# A minibinder against the transcription antitermination protein NusB

The starting design is a 66-residue helical minibinder that rests its second and third helices against NusB from Pseudomonadota. Every structure and binding outcome here is computed, not measured.

Target sequence: MSAAERSTPLDKSRSRRRLARELALKGVYQWLLTGHDLAAIEQQLAEEADFPHTDHLLMLELLRTAIRHADAFRAKLAPFSRRAITDLDPIEHAILLIAAAEFAGHPETNHRVIIDEAIELAKRYGADEGYKFVNGVLDRFAKRERAVEFTSRS

Starting binder sequence: NEIIEYLIELAKKLNHKEFHKELKKYLDELSKREAWIVAALMMSYMEEFKKERRKERRKERRKERR

Backbone model:
Amino acid sequence: MSAAERSTPLDKSRSRRRLARELALKGVYQWLLTGHDLAAIEQQLAEEADFPHTDHLLMLELLRTAIRHADAFRAKLAPFSRRAITDLDPIEHAILLIAAAEFAGHPETNHRVIIDEAIELAKRYGADEGYKFVNGVLDRFAKRERAVEFTSRS
Amino acid sequence: NEIIEYLIELAKKLNHKEFHKELKKYLDELSKREAWIVAALMMSYMEEFKKERRKERRKERRKERR
Repeated sequence: MSAAERSTPLDKSRSRRRLARELALKGVYQWLLTGHDLAAIEQQLAEEADFPHTDHLLMLELLRTAIRHADAFRAKLAPFSRRAITDLDPIEHAILLIAAAEFAGHPETNHRVIIDEAIELAKRYGADEGYKFVNGVLDRFAKRERAVEFTSRS
Repeated sequence: NEIIEYLIELAKKLNHKEFHKELKKYLDELSKREAWIVAALMMSYMEEFKKERRKERRKERRKERR
């Protein structure tokens, strides 16, 4: 069997969703810095080299939900953060908003996946040790938002 | 380019809030496409900065153990 036959639809789907979260991060970060409207941000994302390879529906839903409901998500995240959410590094701020959006809109995605992907983005782009902060906030947030995932039941 | 190097030097000197305020002012002077590119480059800088700090900490731990 050739190497090409070892690439599965599940592997491609996971790669597309990972890229969707990364592109959503770029968009939310831009929004935090500039306040450009959502249509302009979506237009810029459509011109990214990686855009053809992403899960477009996930990317757009994460971006739109994070920006549209940012104040509500900030309020929900605030009890788990020692610092005001608005005082955070903009990368970590954007990661938290995107994760909150995924928790709200994608009950089919287990909290461990959402948190692990957020941590990887924080390690790559965030402040030193910022991934520990992101992990701590999201662990507590997930226990509230996904209580069913933490119980021993069938 | 010199503009990115300027912003990188500000990031080293300013705290998070002050740098972000200055970055926002600079981005407001740019077209939407240029602002996108500069912001994306600052994201890439964060990754490179972390690599350099990890190298520096490793050297410091070696000196501390001597």

Binder helix 2 gathers H20, L23, K24 and L27 around target L33, with H16 beside target D89. On helix 3, W36 lies between the target helices carrying Q30 and Q44, while M43 meets a largely hydrophobic patch that includes target Y29, I91 and Y125. Farther along, binder K50, R53 and R57 form salt bridges with target D128.

Each variant is made from, and compared with, the best design so far, called the reference.

## The basic end of helix 3

After R57K, does the binder bind the target more or less avidly?

Prediction: Apparently neither; binding looks unchanged. Binder R57 forms a salt bridge with target D128, whereas the shorter lysine hardly reaches it. Binder K50 also gains a contact with target Y125. The lost bridge seems dispensable, and the starting design remains the reference.

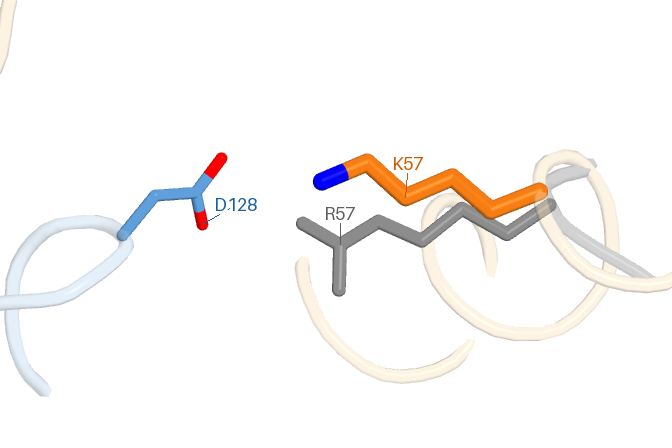
R57K near target D128, with the old binder laid onto the new pose; the old side chain is gray, the new one orange and target residues blue. Only one of the repeated predictions is pictured each time, with dashes for its possible hydrogen bonds; a bond that most other predictions lack is treated as absent in the text.

## Helix 2 beside target L33

What happens to binding if we go with K24I?

Prediction: It stays roughly the same. Binder K24 rests against target L33, and isoleucine does likewise. The hydrocarbon stem of lysine may already supply what this leucine needs, so the mutation is not kept.

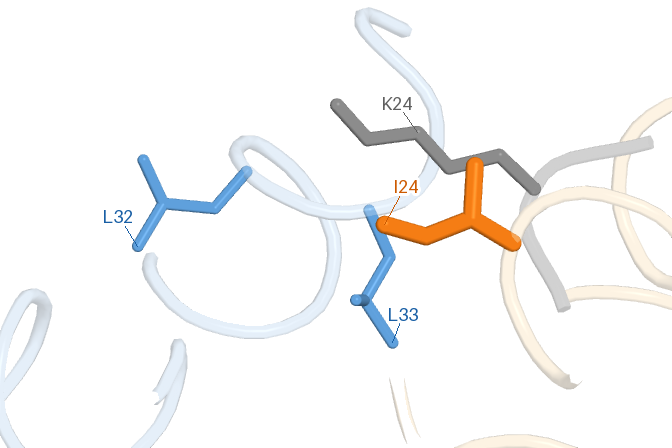
K24I beside target L32 and L33.

How would K24R change the binder's engagement with the target?

Prediction: It leaves engagement essentially unchanged. Arginine preserves both the positive charge and the contact with target L33. With three side chains performing alike, binder position 24 appears tolerant. The reference keeps its lysine.

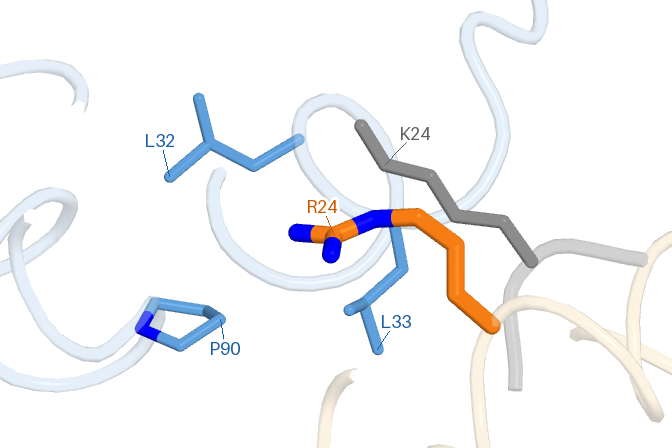
K24R with target L32, L33 and P90.

## The middle of helix 3

Does F49Y make the binder hold the target more or less avidly?

Prediction: More avidly, it seems. The mutation adds a hydroxyl to an aromatic ring on helix 3, but neither ring makes a lasting contact with NusB, so the contacts do not explain the gain. F49Y is carried into the new reference.

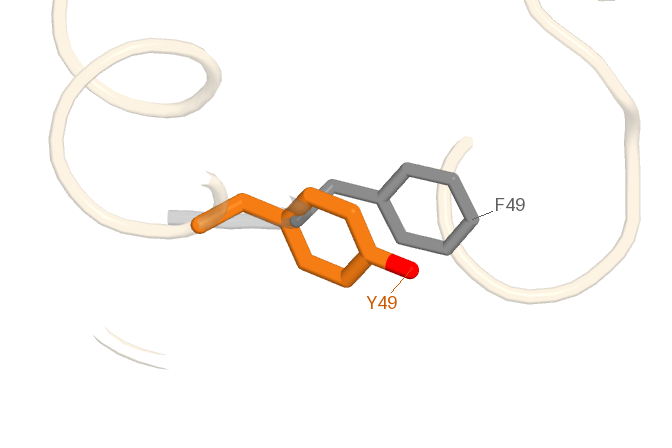
F49Y, with no target residue close enough to be drawn.

What happens to binding with A39W?

Prediction: Binding gets much weaker. Binder A39 sits between W36 and M43 on the binding face, just grazing target Y29, Q30 and L33. With tryptophan there, the complex cannot be modelled reliably. A large indole probably does not fit where the helix runs so close to the target, and alanine stays.

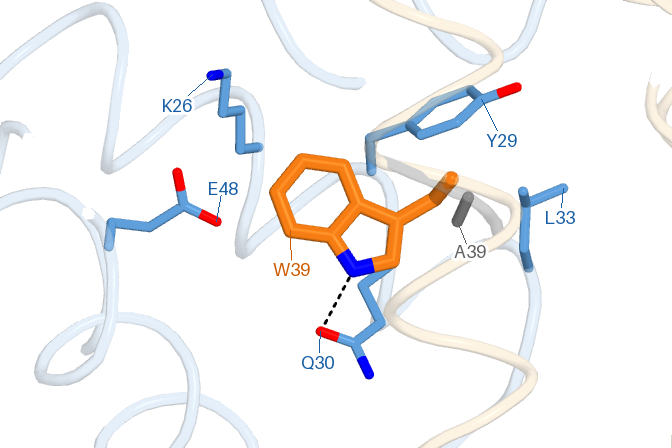
A39W among target K26, Y29, Q30, L33 and E48.

How would K50N change engagement with the target?

Prediction: It strengthens engagement. Binder K50 leans on target R124, hydrogen bonds to the backbone of G126 and A127, and pairs with D128. Asparagine gives up the salt bridge but still touches target R124, and it hydrogen bonds to the backbone of K123, R124 and G126.

A target helix ends here, and helix ends like this one expose carbonyl oxygens that a short amide may be well placed to satisfy. The reference becomes F49Y+K50N.

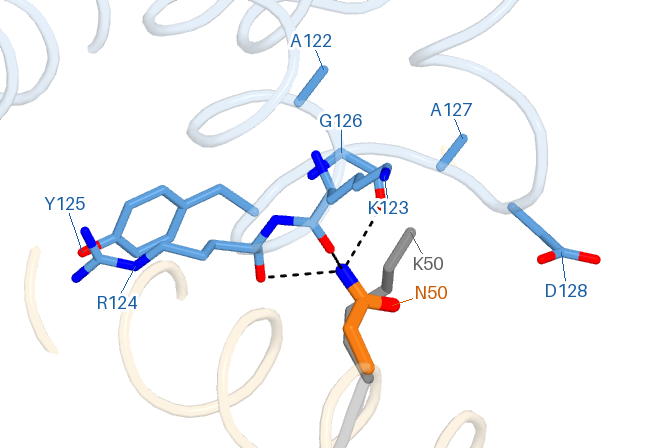
K50N beside the target stretch from A122 to D128.

## Around target D89 and D128

After H16S, is the target bound more or less avidly?

Prediction: Neither, apparently. In the reference, H16 on binder helix 2 hydrogen bonds to target D89 and lies against D89, I91, G126 and A127. Serine retains only the hydrogen bond, which suggests that this polar link matters more here than the ring's wider contacts. The reference keeps histidine.

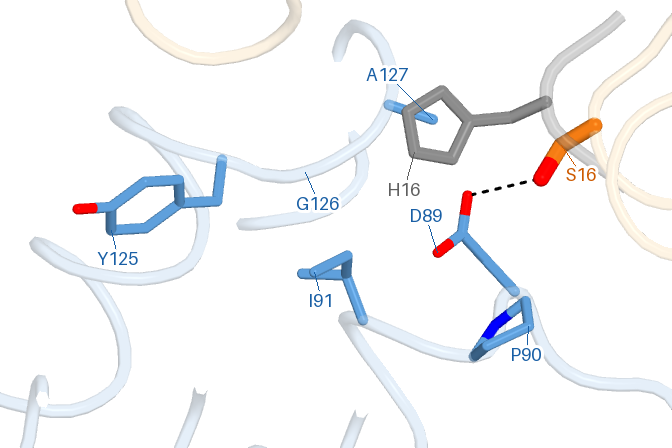
H16S with target D89, P90, I91, Y125, G126 and A127.

What happens to binding if we choose R57L?

Prediction: Nothing really; it is roughly unchanged. Binder R57 now forms salt bridges with target D128 and E129, while leucine finds no stable partner. Exposed ion pairs often contribute little because water competes for both charges, which may be the case here. The mutation is not kept.

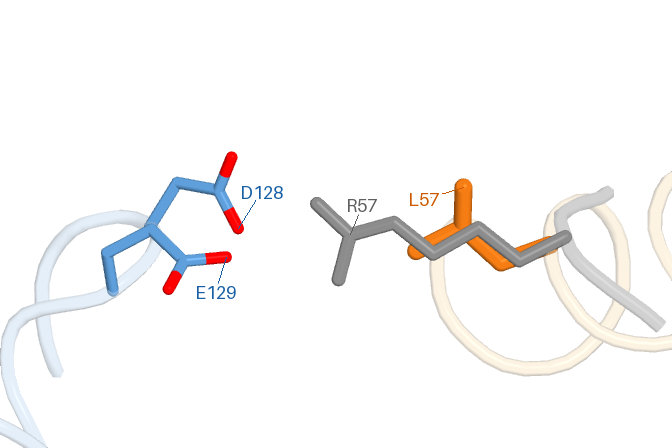
R57L near target D128 and E129.

## The surface around target I91

How would M43F alter the binder's engagement?

Prediction: It leaves engagement about where it was. Phenylalanine meets the same target residues as methionine: L25, K26, Y29, I91 and Y125. Elsewhere, binder W36 gains a backbone hydrogen bond to target Q30 but loses touch with K26 and G27, and binder L27 parts from target T34. The patch seems to accept either hydrophobic side chain, and M43 stays.

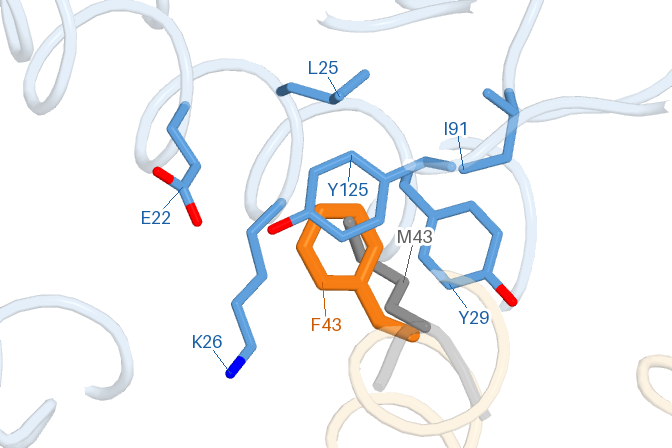
M43F among target L25, K26, Y29, I91 and Y125.

With H16A, does the binder bind more or less avidly?

Prediction: Less avidly, it seems. Alanine cannot make histidine's hydrogen bond to target D89 and only brushes that residue. Binder R54 and R57 also lose links to target K123 and E129, respectively, although binder K32 gains contact with target A40. Since serine is tolerated, the missing hydrogen bond is a plausible cause. The variant is set aside.

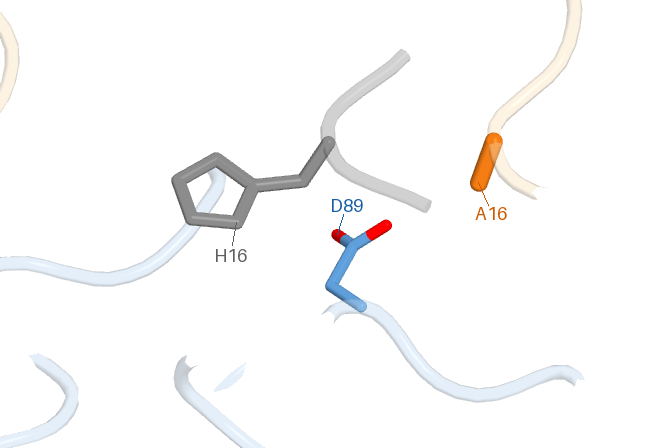
H16A near target D89, with the old binder laid onto the new pose.

## The start of helix 3

What becomes of binding with R33Y?

Prediction: It gets weaker. Binder R33 hydrogen bonds to target Q44, whereas tyrosine makes only glancing contact. The long, flexible arginine probably reaches this partner more easily than a rigid ring, and its charge may suit nearby target E47. Arginine is retained.

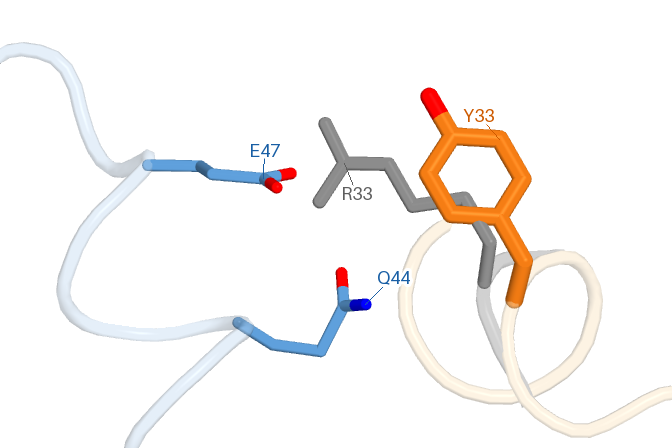
R33Y beside target Q44 and E47.

## Helix 3 against target R124

How would N50T affect engagement with the target?

Prediction: It weakens engagement greatly. Binder N50 hydrogen bonds to the backbone of target K123, R124 and G126, and threonine scarcely reaches any of them. Binder M46 also loses contact with target I91. Polarity alone seems insufficient, as the shorter, branched threonine lacks the amide's reach and geometry. N50 stays.

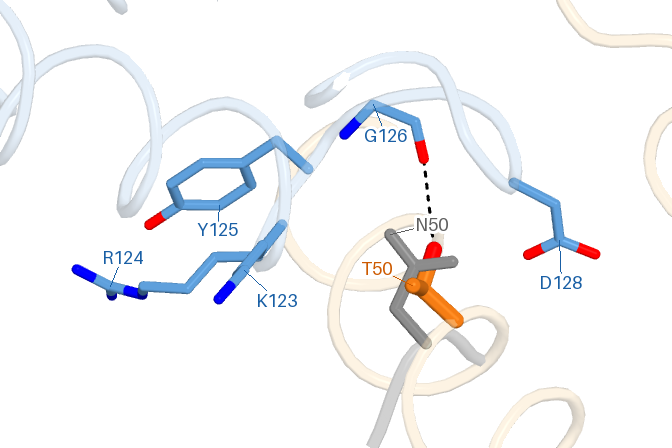
N50T with target K123, R124, Y125, G126 and D128.

After the binder mutation E47I, is binding more or less avid?

Prediction: Far less avid, it seems. Binder E47 lies against target R124 and Y125 and forms a salt bridge with R124. Isoleucine touches both residues but cannot pair with the charge. Binder M43 also loses target I91, and binder R57 its bridge to target E129. The glutamate may help hold helix 3 in position, and it remains in the reference.

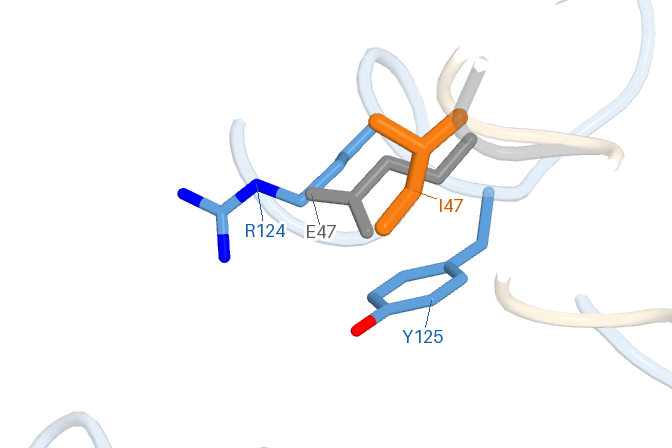
Binder E47I beside target R124 and Y125.

## The hydrophobic face of helix 2

What happens to binding if we go with L23N?

Prediction: Binding weakens. Binder L23 nestles against target L33, which asparagine only skims. Binder H16 loses its hold on target D89 and G126, while binder K32, A39 and M46 gain contacts with target A40, Y29 and Y125, respectively. A polar amide is probably a poor partner for the target's leucine, so L23 stays.

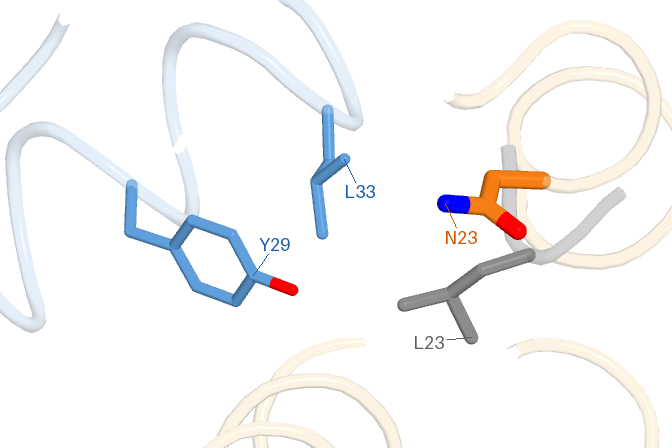
L23N near target Y29 and L33.

## Helix 3 along the target loop after Y125

How would R57K change engagement now that the reference carries F49Y+K50N?

Prediction: It leaves engagement much the same. This time lysine keeps arginine's salt bridges to target D128 and E129. Keeping them with lysine and losing them with leucine give similar results, so binder position 57 appears to contribute little. The reference stands.

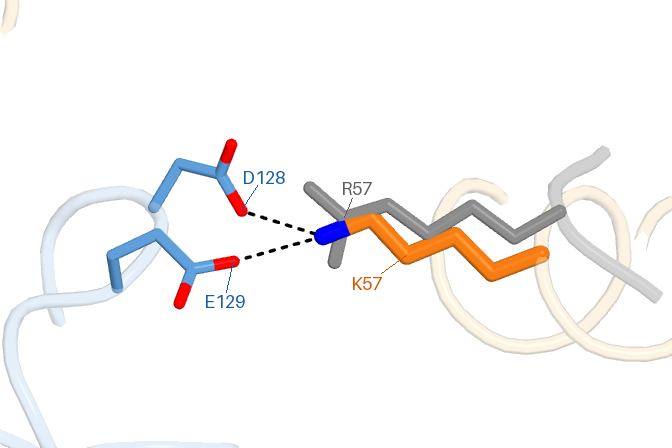
R57K with target D128 and E129.

After M46R, does the binder bind NusB more or less avidly?

Prediction: More avidly, it appears. Binder M46 touches target I91, while arginine lies along target Y125 and G126, with no salt bridge. Binder H16 changes partners too. It trades its hydrogen bond to target D89 for one to Y29, gains contact with Y29 and P90, and leaves G126 and A127.

The benefit could come from arginine's own contacts, the rearrangement around histidine, or both. M46R joins the reference.

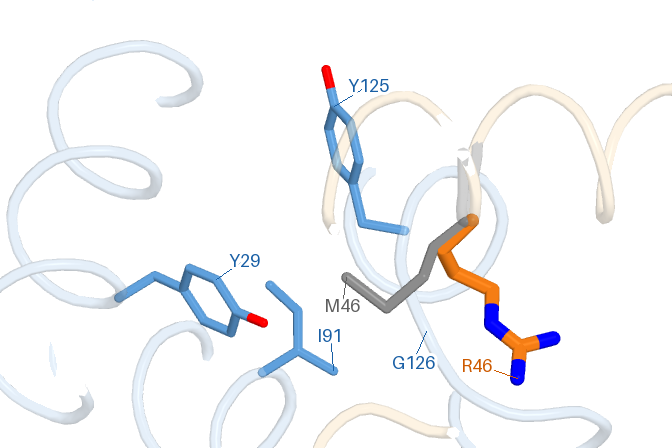
M46R among target Y29, I91, Y125 and G126.

## The start of helix 2

What does H16P do to binding?

Prediction: Binding gets weaker. Binder H16 now hydrogen bonds to target Y29 and the backbone of Y125, and rests against Y29, D89, P90 and I91. Proline keeps only the D89 contact. Binder F19 also loses target L33, though binder H20 picks up target P90. Like alanine, proline has no side-chain group for hydrogen bonding, which may explain both results. Histidine stays.

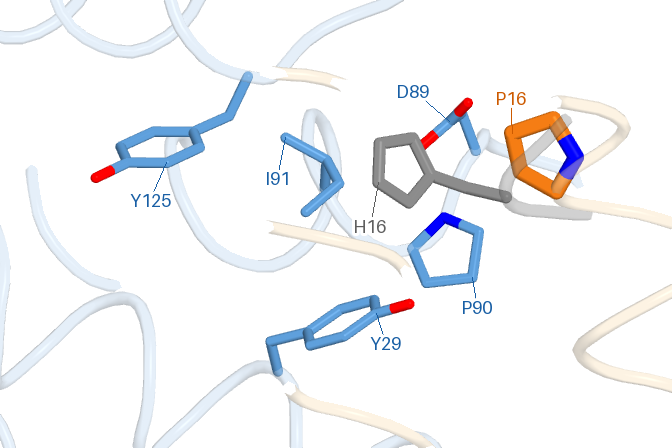
H16P with target Y29, D89, P90, I91 and Y125.

How would H20K change the binder's engagement with NusB?

Prediction: Engagement is about the same. Binder H20 hydrogen bonds to the backbone of target L32 and L33 and leans on L33. Lysine keeps the L32 bond and the L33 contact, loses the L33 bond and reaches target P90. The exchange appears roughly even, and the mutation is not kept.

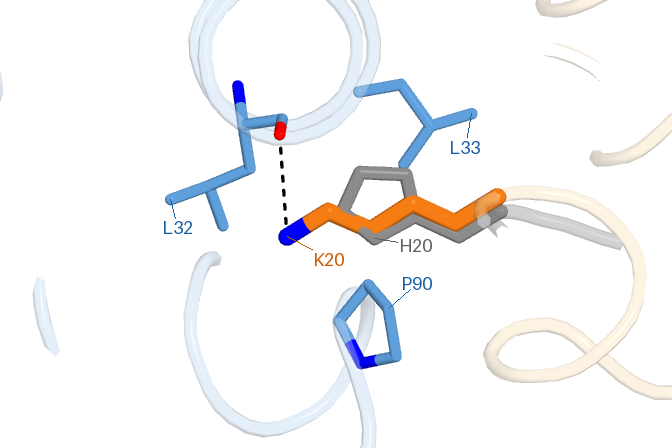
H20K beside target L32, L33 and P90.

## The whole interface

The best design overall is F49Y+K50N+M46R. It is predicted to bind far better than the starting design, and its interface is modelled with confidence.

Final binder sequence: NEIIEYLIELAKKLNHKEFHKELKKYLDELSKREAWIVAALMMSYREEYNKERRKERRKERRKERR

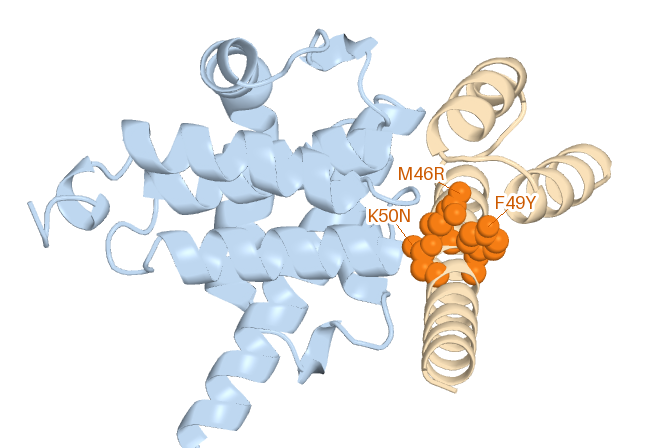
The final complex, with the target pale blue, the binder pale orange and the side chains changed by F49Y+K50N+M46R as orange spheres.

On binder helix 2, the predictions favor a hydrophobic side chain at position 23 against target L33 and a hydrogen-bonding one at position 16. Histidine fills that role in the final design, and serine does about as well before M46R is added.

On helix 3, they favor arginine at 33 for target Q44, a small residue at 39, and methionine or phenylalanine at 43 for the patch around target Y29 and I91. Binder W36 makes broad contacts, although no variant tests it. Where the target helix ends near R124, the preferred binder residues are arginine at 46, glutamate at 47 for the salt bridge, and asparagine at 50 for the exposed backbone. Tyrosine is favored at 49 without an evident interface role.

Binder positions 20, 24 and 57 tolerate the replacements tried. The predictions argue most strongly against bulk at 39, a hydrophobic replacement for the acid at 47, and threonine at 50. They also disfavor alanine or proline at 16, asparagine at 23 and tyrosine at 33.